The target was a bacterial thioesterase, or possibly one domain of it. Its binding site comprised a β-strand, an adjacent helix and nearby loops, including the N-terminal segment.

Target sequence: MARIRIEAPGTIVYETLMDVRIGDINYANHLGNDALLRIAQEARLRLFRDWGYVDELHIDGVGIVVADAAICYLSEAFLGDVLRILVGTADIHRKGLDFIYQVIDDNSGREVARLKTGIVFFDYPARQVALMPESFSAKLGQ

Starting minibinder, 83 residues: SIQALFGPNHVVIITQNPAVNPHRFVIIIQNEDQYAEFEVDVDDDAEITDMRVVDASPDLTLSDDELEELRREFRPIIREFVR

Here is the predicted structure of the unmutated complex.
Amino acid sequence: MARIRIEAPGTIVYETLMDVRIGDINYANHLGNDALLRIAQEARLRLFRDWGYVDELHIDGVGIVVADAAICYLSEAFLGDVLRILVGTADIHRKGLDFIYQVIDDNSGREVARLKTGIVFFDYPARQVALMPESFSAKLGQ
Amino acid sequence: SIQALFGPNHVVIITQNPAVNPHRFVIIIQNEDQYAEFEVDVDDDAEITDMRVVDASPDLTLSDDELEELRREFRPIIREFVR
Repeated sequence: MARIRIEAPGTIVYETLMDVRIGDINYANHLGNDALLRIAQEARLRLFRDWGYVDELHIDGVGIVVADAAICYLSEAFLGDVLRILVGTADIHRKGLDFIYQVIDDNSGREVARLKTGIVFFDYPARQVALMPESFSAKLGQ
Repeated sequence: SIQALFGPNHVVIITQNPAVNPHRFVIIIQNEDQYAEFEVDVDDDAEITDMRVVDASPDLTLSDDELEELRREFRPIIREFVR
């Protein structure tokens, strides 16, 4: 089976900081894979709000669906660590894009993880794939 | 945990297609040496109703206890997708 790899984001469109909290720690006493998905979602939400959208369901008349995710766990993170989340974009098309997340321990600079989420714009009332809103495309061009 | 079973350097890949089947997820876990692929079915409340190993490295054997541990790890991962 071919090894899946996530390239570091080329262009960073957003950056934020998050603390590792007790709810992020699994029973093996490390940051869990589910916590990484929550961290990515939070970073993505902060980006959307910075661009003027209410949330992931209100992107100029449509919402989004996360069609796929990949988590490359590179090193451990622990309770009380401060994480720097760098968000970039890739594979932009008329109905979606990939978000790439680089998760870094802010104190040491050690890379904890890389994530990718495949995003598809979605009309929830009609339950069908939708086009990327032009307002969103305009933000990507900035 | 996935780290305990597959090491600190691993990849988890989650795929869904709600337009085709909103109740099925494919999860792949891999490291340098091994991989396992799972089909996971959920109900309308995103609770896991079935989990199957559909492909894996030839030398990988997962015990019932290990499969239950993965099921507990997969539940919160899947619930992040349906939020």

All structures and outcomes here were computed, and no affinity was measured. Initially, binder strand 1 paired with the target strand spanning V66 to Y73, while binder helix 2 lay against that strand and target N33, D34, L37 and R38. Each candidate was made from, and compared with, the best design so far, called the baseline. Residues belong to the binder unless assigned to the target.

Candidate 1 combined Q16→V and F81→Y. Loop residue Q16 had hydrogen-bonded to the backbone of target V66 and A67, and F81 in helix 2 had rested on target V66, D68 and A69. Relative to the baseline, the pair was predicted to bind about the same and was not kept. Y81 added hydrogen bonds to the backbone of target V66, A67 and D68, while V16 retained only the main-chain bond to target A67. Gains and losses may have cancelled, but neither change was isolated.

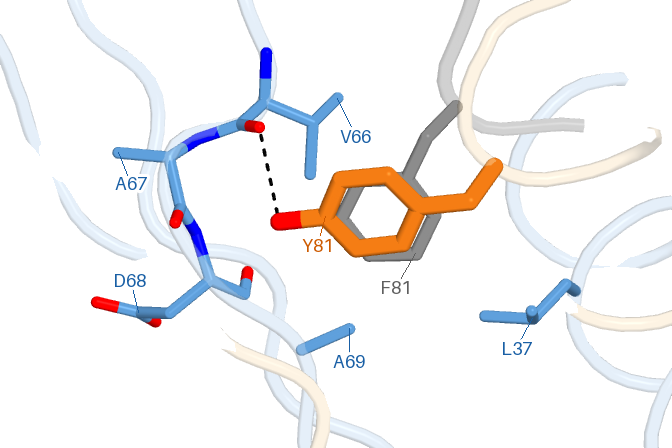
F81→Y beside target V66 to A69, with the old side chain gray, the new one orange and target residues blue. These views use one predicted model apiece and draw its polar contacts as dashes; the discussion ignores those that don't recur across predictions.

Candidate 2 carried E80→A in helix 2, where glutamate had contacted target L37 and formed a salt bridge with target R38. Predicted binding improved, and this became the baseline. A80 still touched target L37, but the salt bridge was gone. Exposed ion pairs often barely repay the cost of shedding water, which could make this one dispensable, although the contacts did not explain the gain.

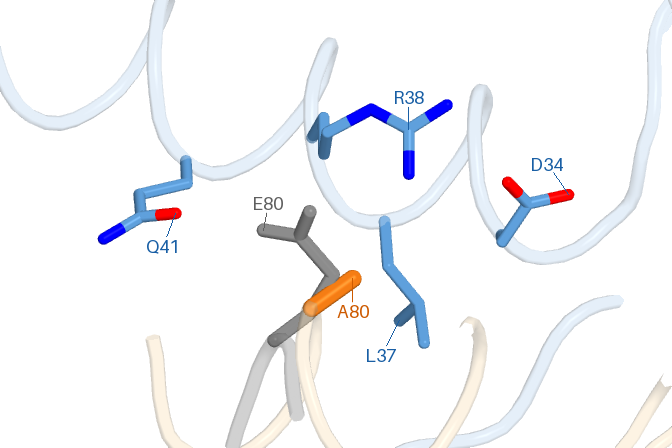
E80→A with target D34, L37, R38 and Q41.

Candidate 3 paired N9→I with P76→N. Loop residue N9 had grazed target Y73 and L74, and P76 in helix 2 had lain against target D34. The candidate was modelled to bind more strongly than the baseline, and both changes were kept. Contacts at the two positions stayed the same. Removing a helical proline or placing a nonpolar group near target L74 may have helped, but their effects could not be separated.

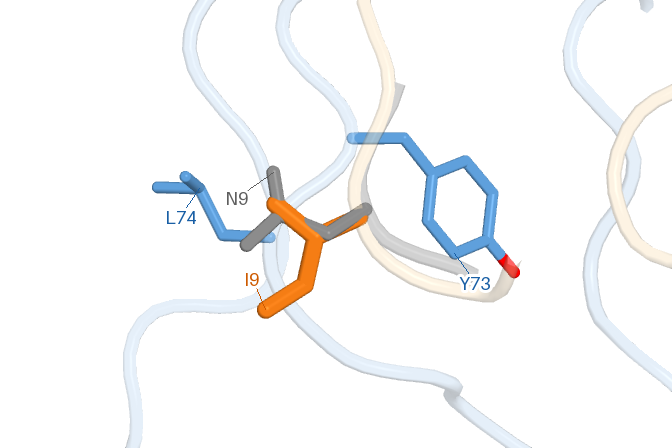
N9→I beside target Y73 and L74.

Candidate 4 introduced H10→D in strand 1. The histidine had hydrogen-bonded to target N33 and met target Y73 through both packing and backbone pairing. Under this change, computed affinity moved downward, and H10 stayed. D10 kept the backbone bond and gained a salt bridge to target R3, but lost the other contacts. A carboxylate may have been costly to accommodate here, even with a charged partner.

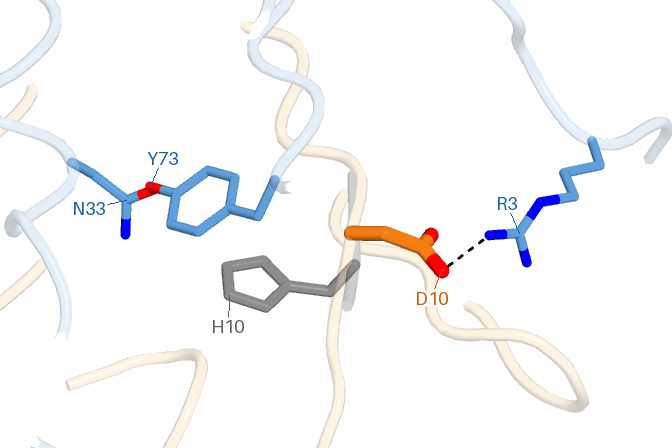
H10→D with target R3, N33 and Y73.

Candidate 5 made P8→M in the loop before strand 1, where proline had only brushed target Y73, L74 and E76. Predicted affinity increased, giving a new baseline. M8 settled against target Y73, S75 and E76, while I9 reached target L74 and Q3 hydrogen-bonded to target E76. Replacing the rigid proline with another nonpolar residue probably let the loop fit more closely.

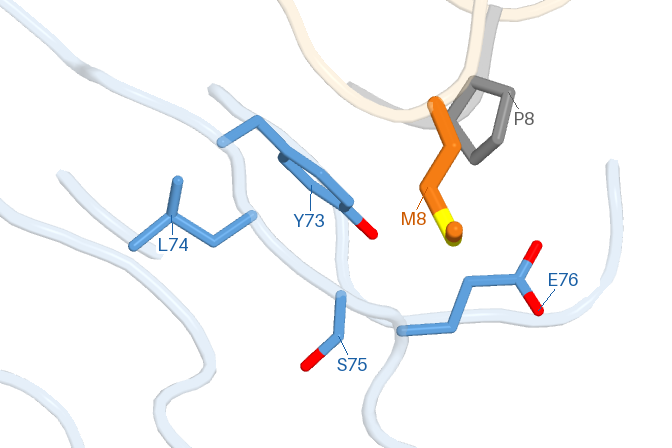
P8→M alongside target Y73 to E76.

Candidate 6 carried Q16→Y, at a loop position that by then made only a backbone hydrogen bond to target A67. Relative to the baseline, it was expected to bind worse and was dropped. Y16 preserved that bond without adding contacts, and T15 lost its packing against target D68. The bulky ring may have disturbed the end of the strand.

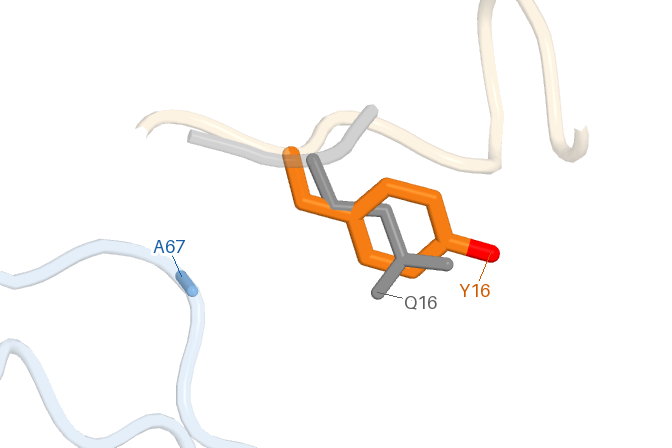
Q16→Y next to target A67.

Candidate 7 introduced N76→D in helix 2, where asparagine had rested on target D34. Modelled binding held roughly steady, so N76 remained. D76 kept the packing while bringing two negative charges close together, which suggested that any repulsion was screened or offset.

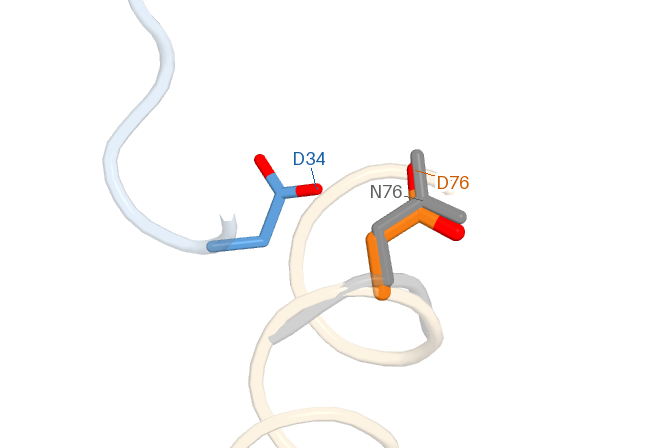
N76→D beside target D34.

Candidate 8 made M8→V, replacing the loop methionine that lay against target Y73, S75 and E76. It was predicted to bind about as strongly as the baseline, which was retained. Valine touched the same residues, so the length of methionine appeared unnecessary.

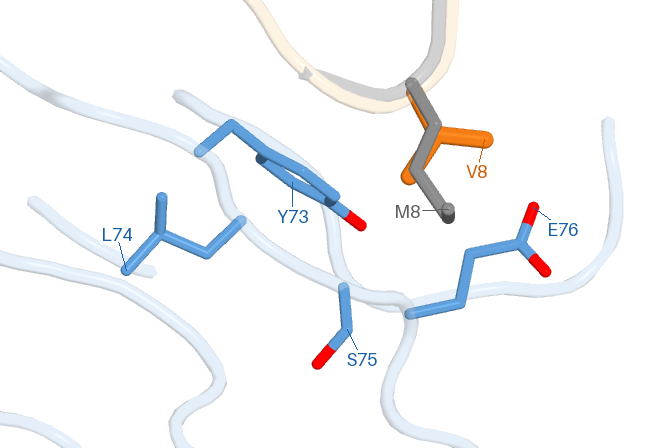
M8→V with target Y73 to E76.

Candidate 9 carried H10→F, replacing the strand histidine that engaged target N33 and Y73. Under this change, predicted affinity fell, and it was not kept. F10 preserved the packing and backbone bond with target Y73 but could not hydrogen-bond to target N33. M8 also lost contact with target Y73. A larger, wholly nonpolar ring may have fitted this partly polar spot poorly.

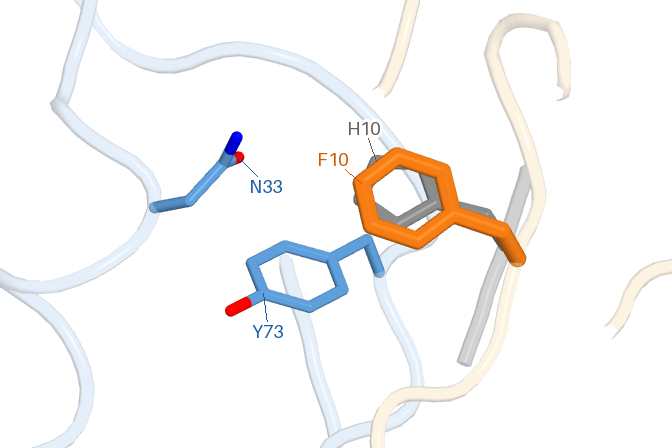
H10→F beside target N33 and Y73.

Candidate 10 made H10→T at the same contact with target N33 and Y73. Computed affinity roughly matched the baseline, and histidine stayed. T10 kept only the backbone bond, while Q3 moved onto both target residues. The hydrogen bond from histidine to target N33 thus seemed dispensable, and the earlier losses more likely reflected charge or nonpolar bulk.

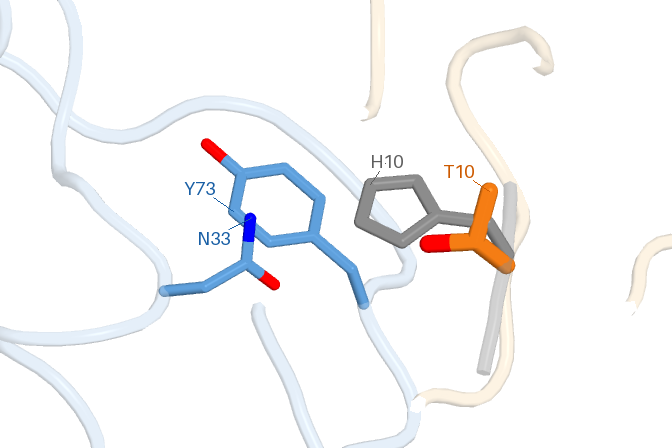
H10→T with target N33 and Y73.

Candidate 11 introduced V12→P in the middle of strand 1, where valine had both packed against target I71 and paired with its backbone. Relative to the baseline, it was predicted to bind far worse and was discarded. P12 lost both interactions and merely skimmed target A69 and A70. Proline lacks an amide hydrogen and restricts the backbone, so it probably disrupted the pairing between the strands.

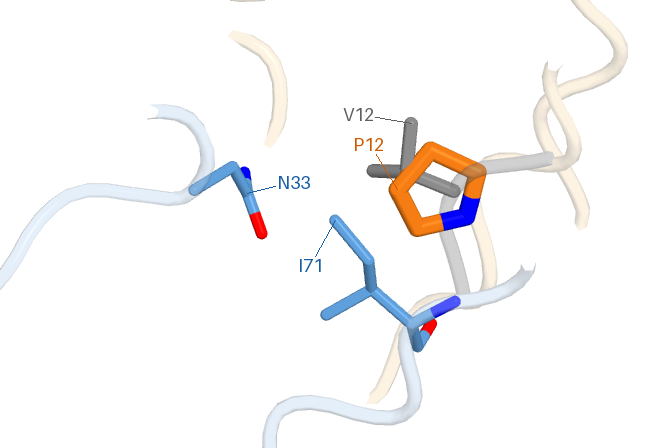
V12→P near target N33 and I71.

Candidate 12 carried the reversion A80→E in helix 2, where alanine was touching target D34 and L37. Predicted binding was essentially unchanged, and A80 remained. E80 kept those contacts and restored the salt bridge to target R38. That bridge again brought no evident benefit, and the earlier advantage of alanine apparently depended on the surrounding sequence.

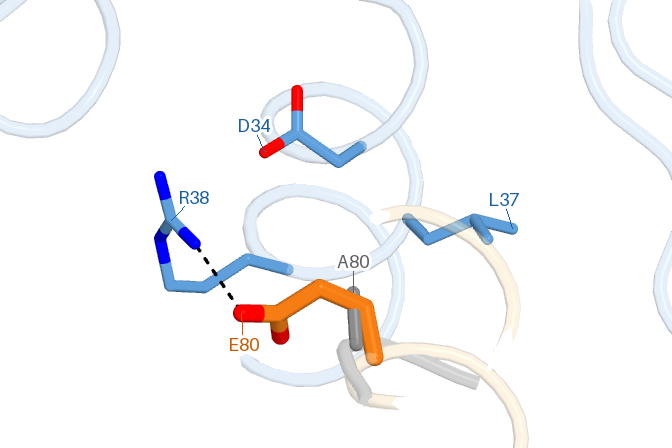
A80→E with target D34, L37 and R38.

Candidate 13 made I13→Y in strand 1, where isoleucine had contacted target I4 and A70. It was computed to bind more strongly than the baseline and replaced it. Y13 kept those contacts, extended over target D68 and A69, and hydrogen-bonded to that aspartate. Nearby, T15 took over from Q16 in bonding to the backbone of target A67. A broad ring with a polar tip probably suited this mix of nonpolar and acidic surface.

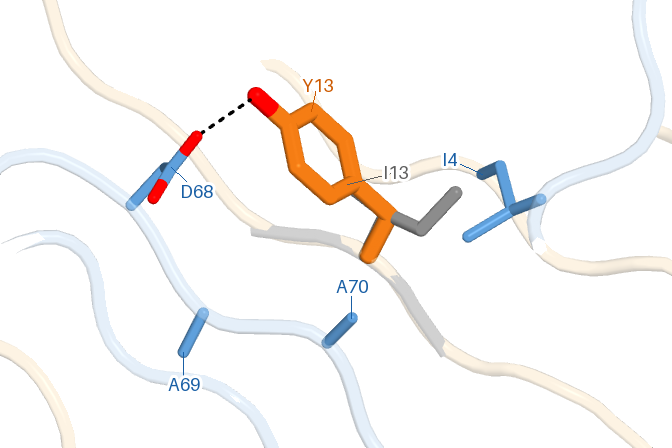
I13→Y among target I4, D68, A69 and A70.

Candidate 14 introduced I2→L in helix 1, where isoleucine had scarcely reached target N33. Under this change, modelled affinity hardly moved, and I2 stayed. L2 packed against target N33, but a nonpolar contact with this polar residue seemed to add little.

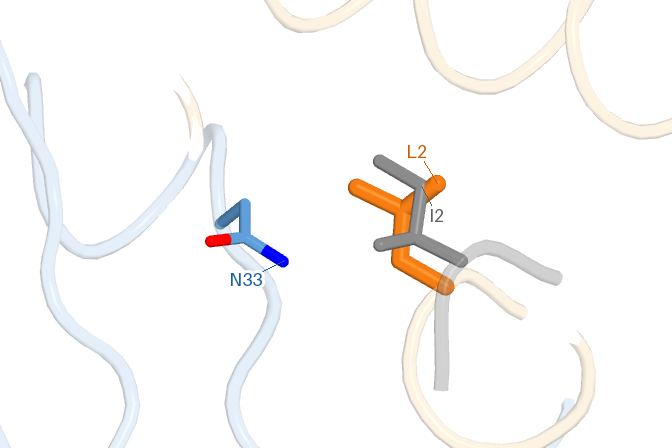
I2→L near target N33.

Candidate 15 carried T15→R at the end of strand 1. Threonine had hydrogen-bonded to the backbone of target A67 and leaned on target D68. Predicted affinity was about level with the baseline, which stood. R15 touched target D68 without forming a salt bridge. Its bond to target A67 was lost, but Q16 regained one, perhaps compensating.

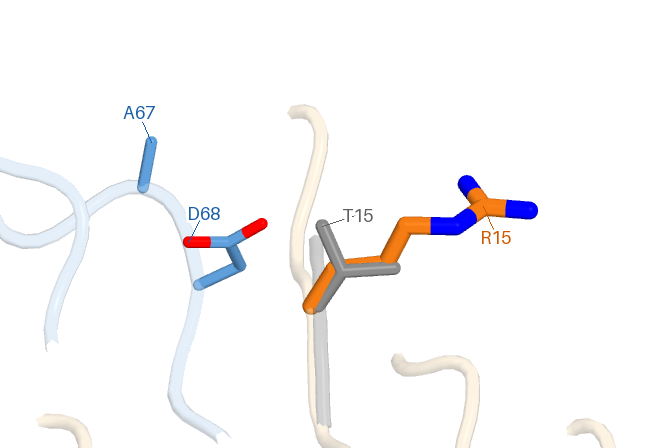
T15→R beside target A67 and D68.

Candidate 16 combined N31→H and E73→R. Loop residue N31 had made only glancing contact with target R3, and E73 in helix 2 had no persistent target partner. Relative to the baseline, the pair was expected to bind far worse and was rejected. Neither new residue held a stable target contact, but R83 came close to the like-charged target R38, and I77 lost its packing on target D34. Added positive charge might have shifted helix 2, though direct contacts did not explain the loss and neither change could be singled out.

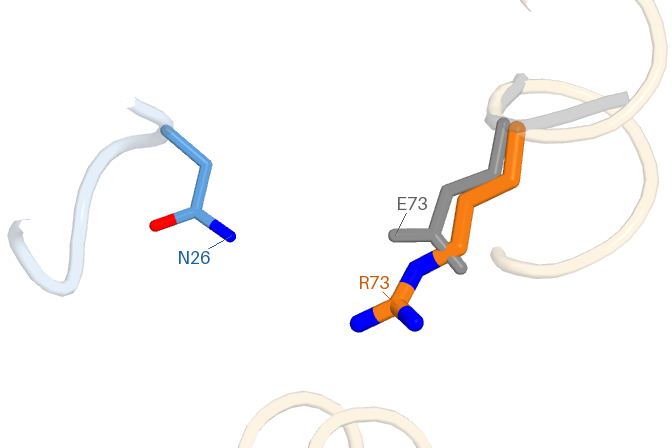
E73→R with target N26.

Candidate 17 made E69→Q in helix 2, where glutamate had lightly touched target Y27. Computed binding stayed close to the baseline, and the change was not kept. Q69 gained a hydrogen bond to target Y27, which may simply have replaced one to water.

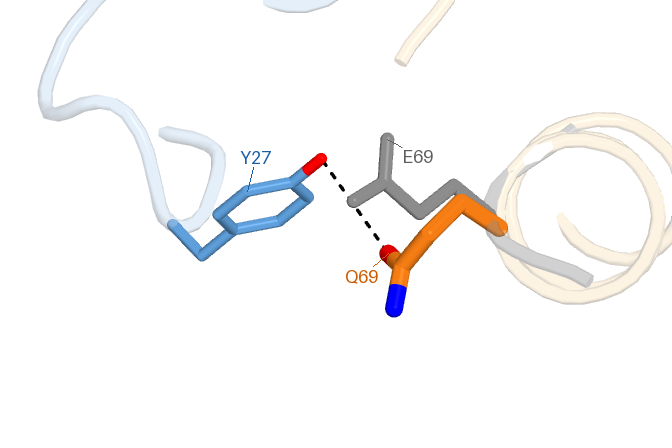
E69→Q beside target Y27.

The best design overall was candidate 13, which carried P8→M, N9→I, I13→Y, P76→N and E80→A. It was predicted to bind far better than the starting design, and its interface was modelled with confidence.

Final sequence: SIQALFGMIHVVYITQNPAVNPHRFVIIIQNEDQYAEFEVDVDDDAEITDMRVVDASPDLTLSDDELEELRREFRNIIRAFVR

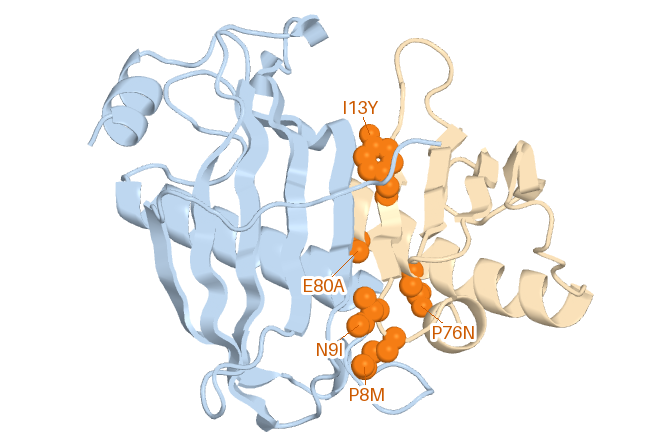
The final complex, with the target pale blue, the binder pale orange and side chains that differ from the start as orange spheres.

The predictions favored a binder whose residues 10, 12 and 14 paired through their backbones with target Y73, I71 and A69. Along this strand they preferred a neutral polar side chain, histidine or threonine, at position 10, and tyrosine at position 13 to span target I4 and D68. In the preceding loop, methionine or valine at position 8 served to cover target Y73, S75 and E76. Helix 2 completed the modelled interface, with I77 on target N33 and D34 and the aromatic F81 on target V66 to A69, while alanine sufficed at position 80.

The predictions weighed most heavily against proline at position 12 and the combination of N31→H with E73→R, and also against aspartate or phenylalanine at position 10 and tyrosine at position 16. Overall, they favored intact strand pairing and close packing around it over added salt bridges or peripheral hydrogen bonds.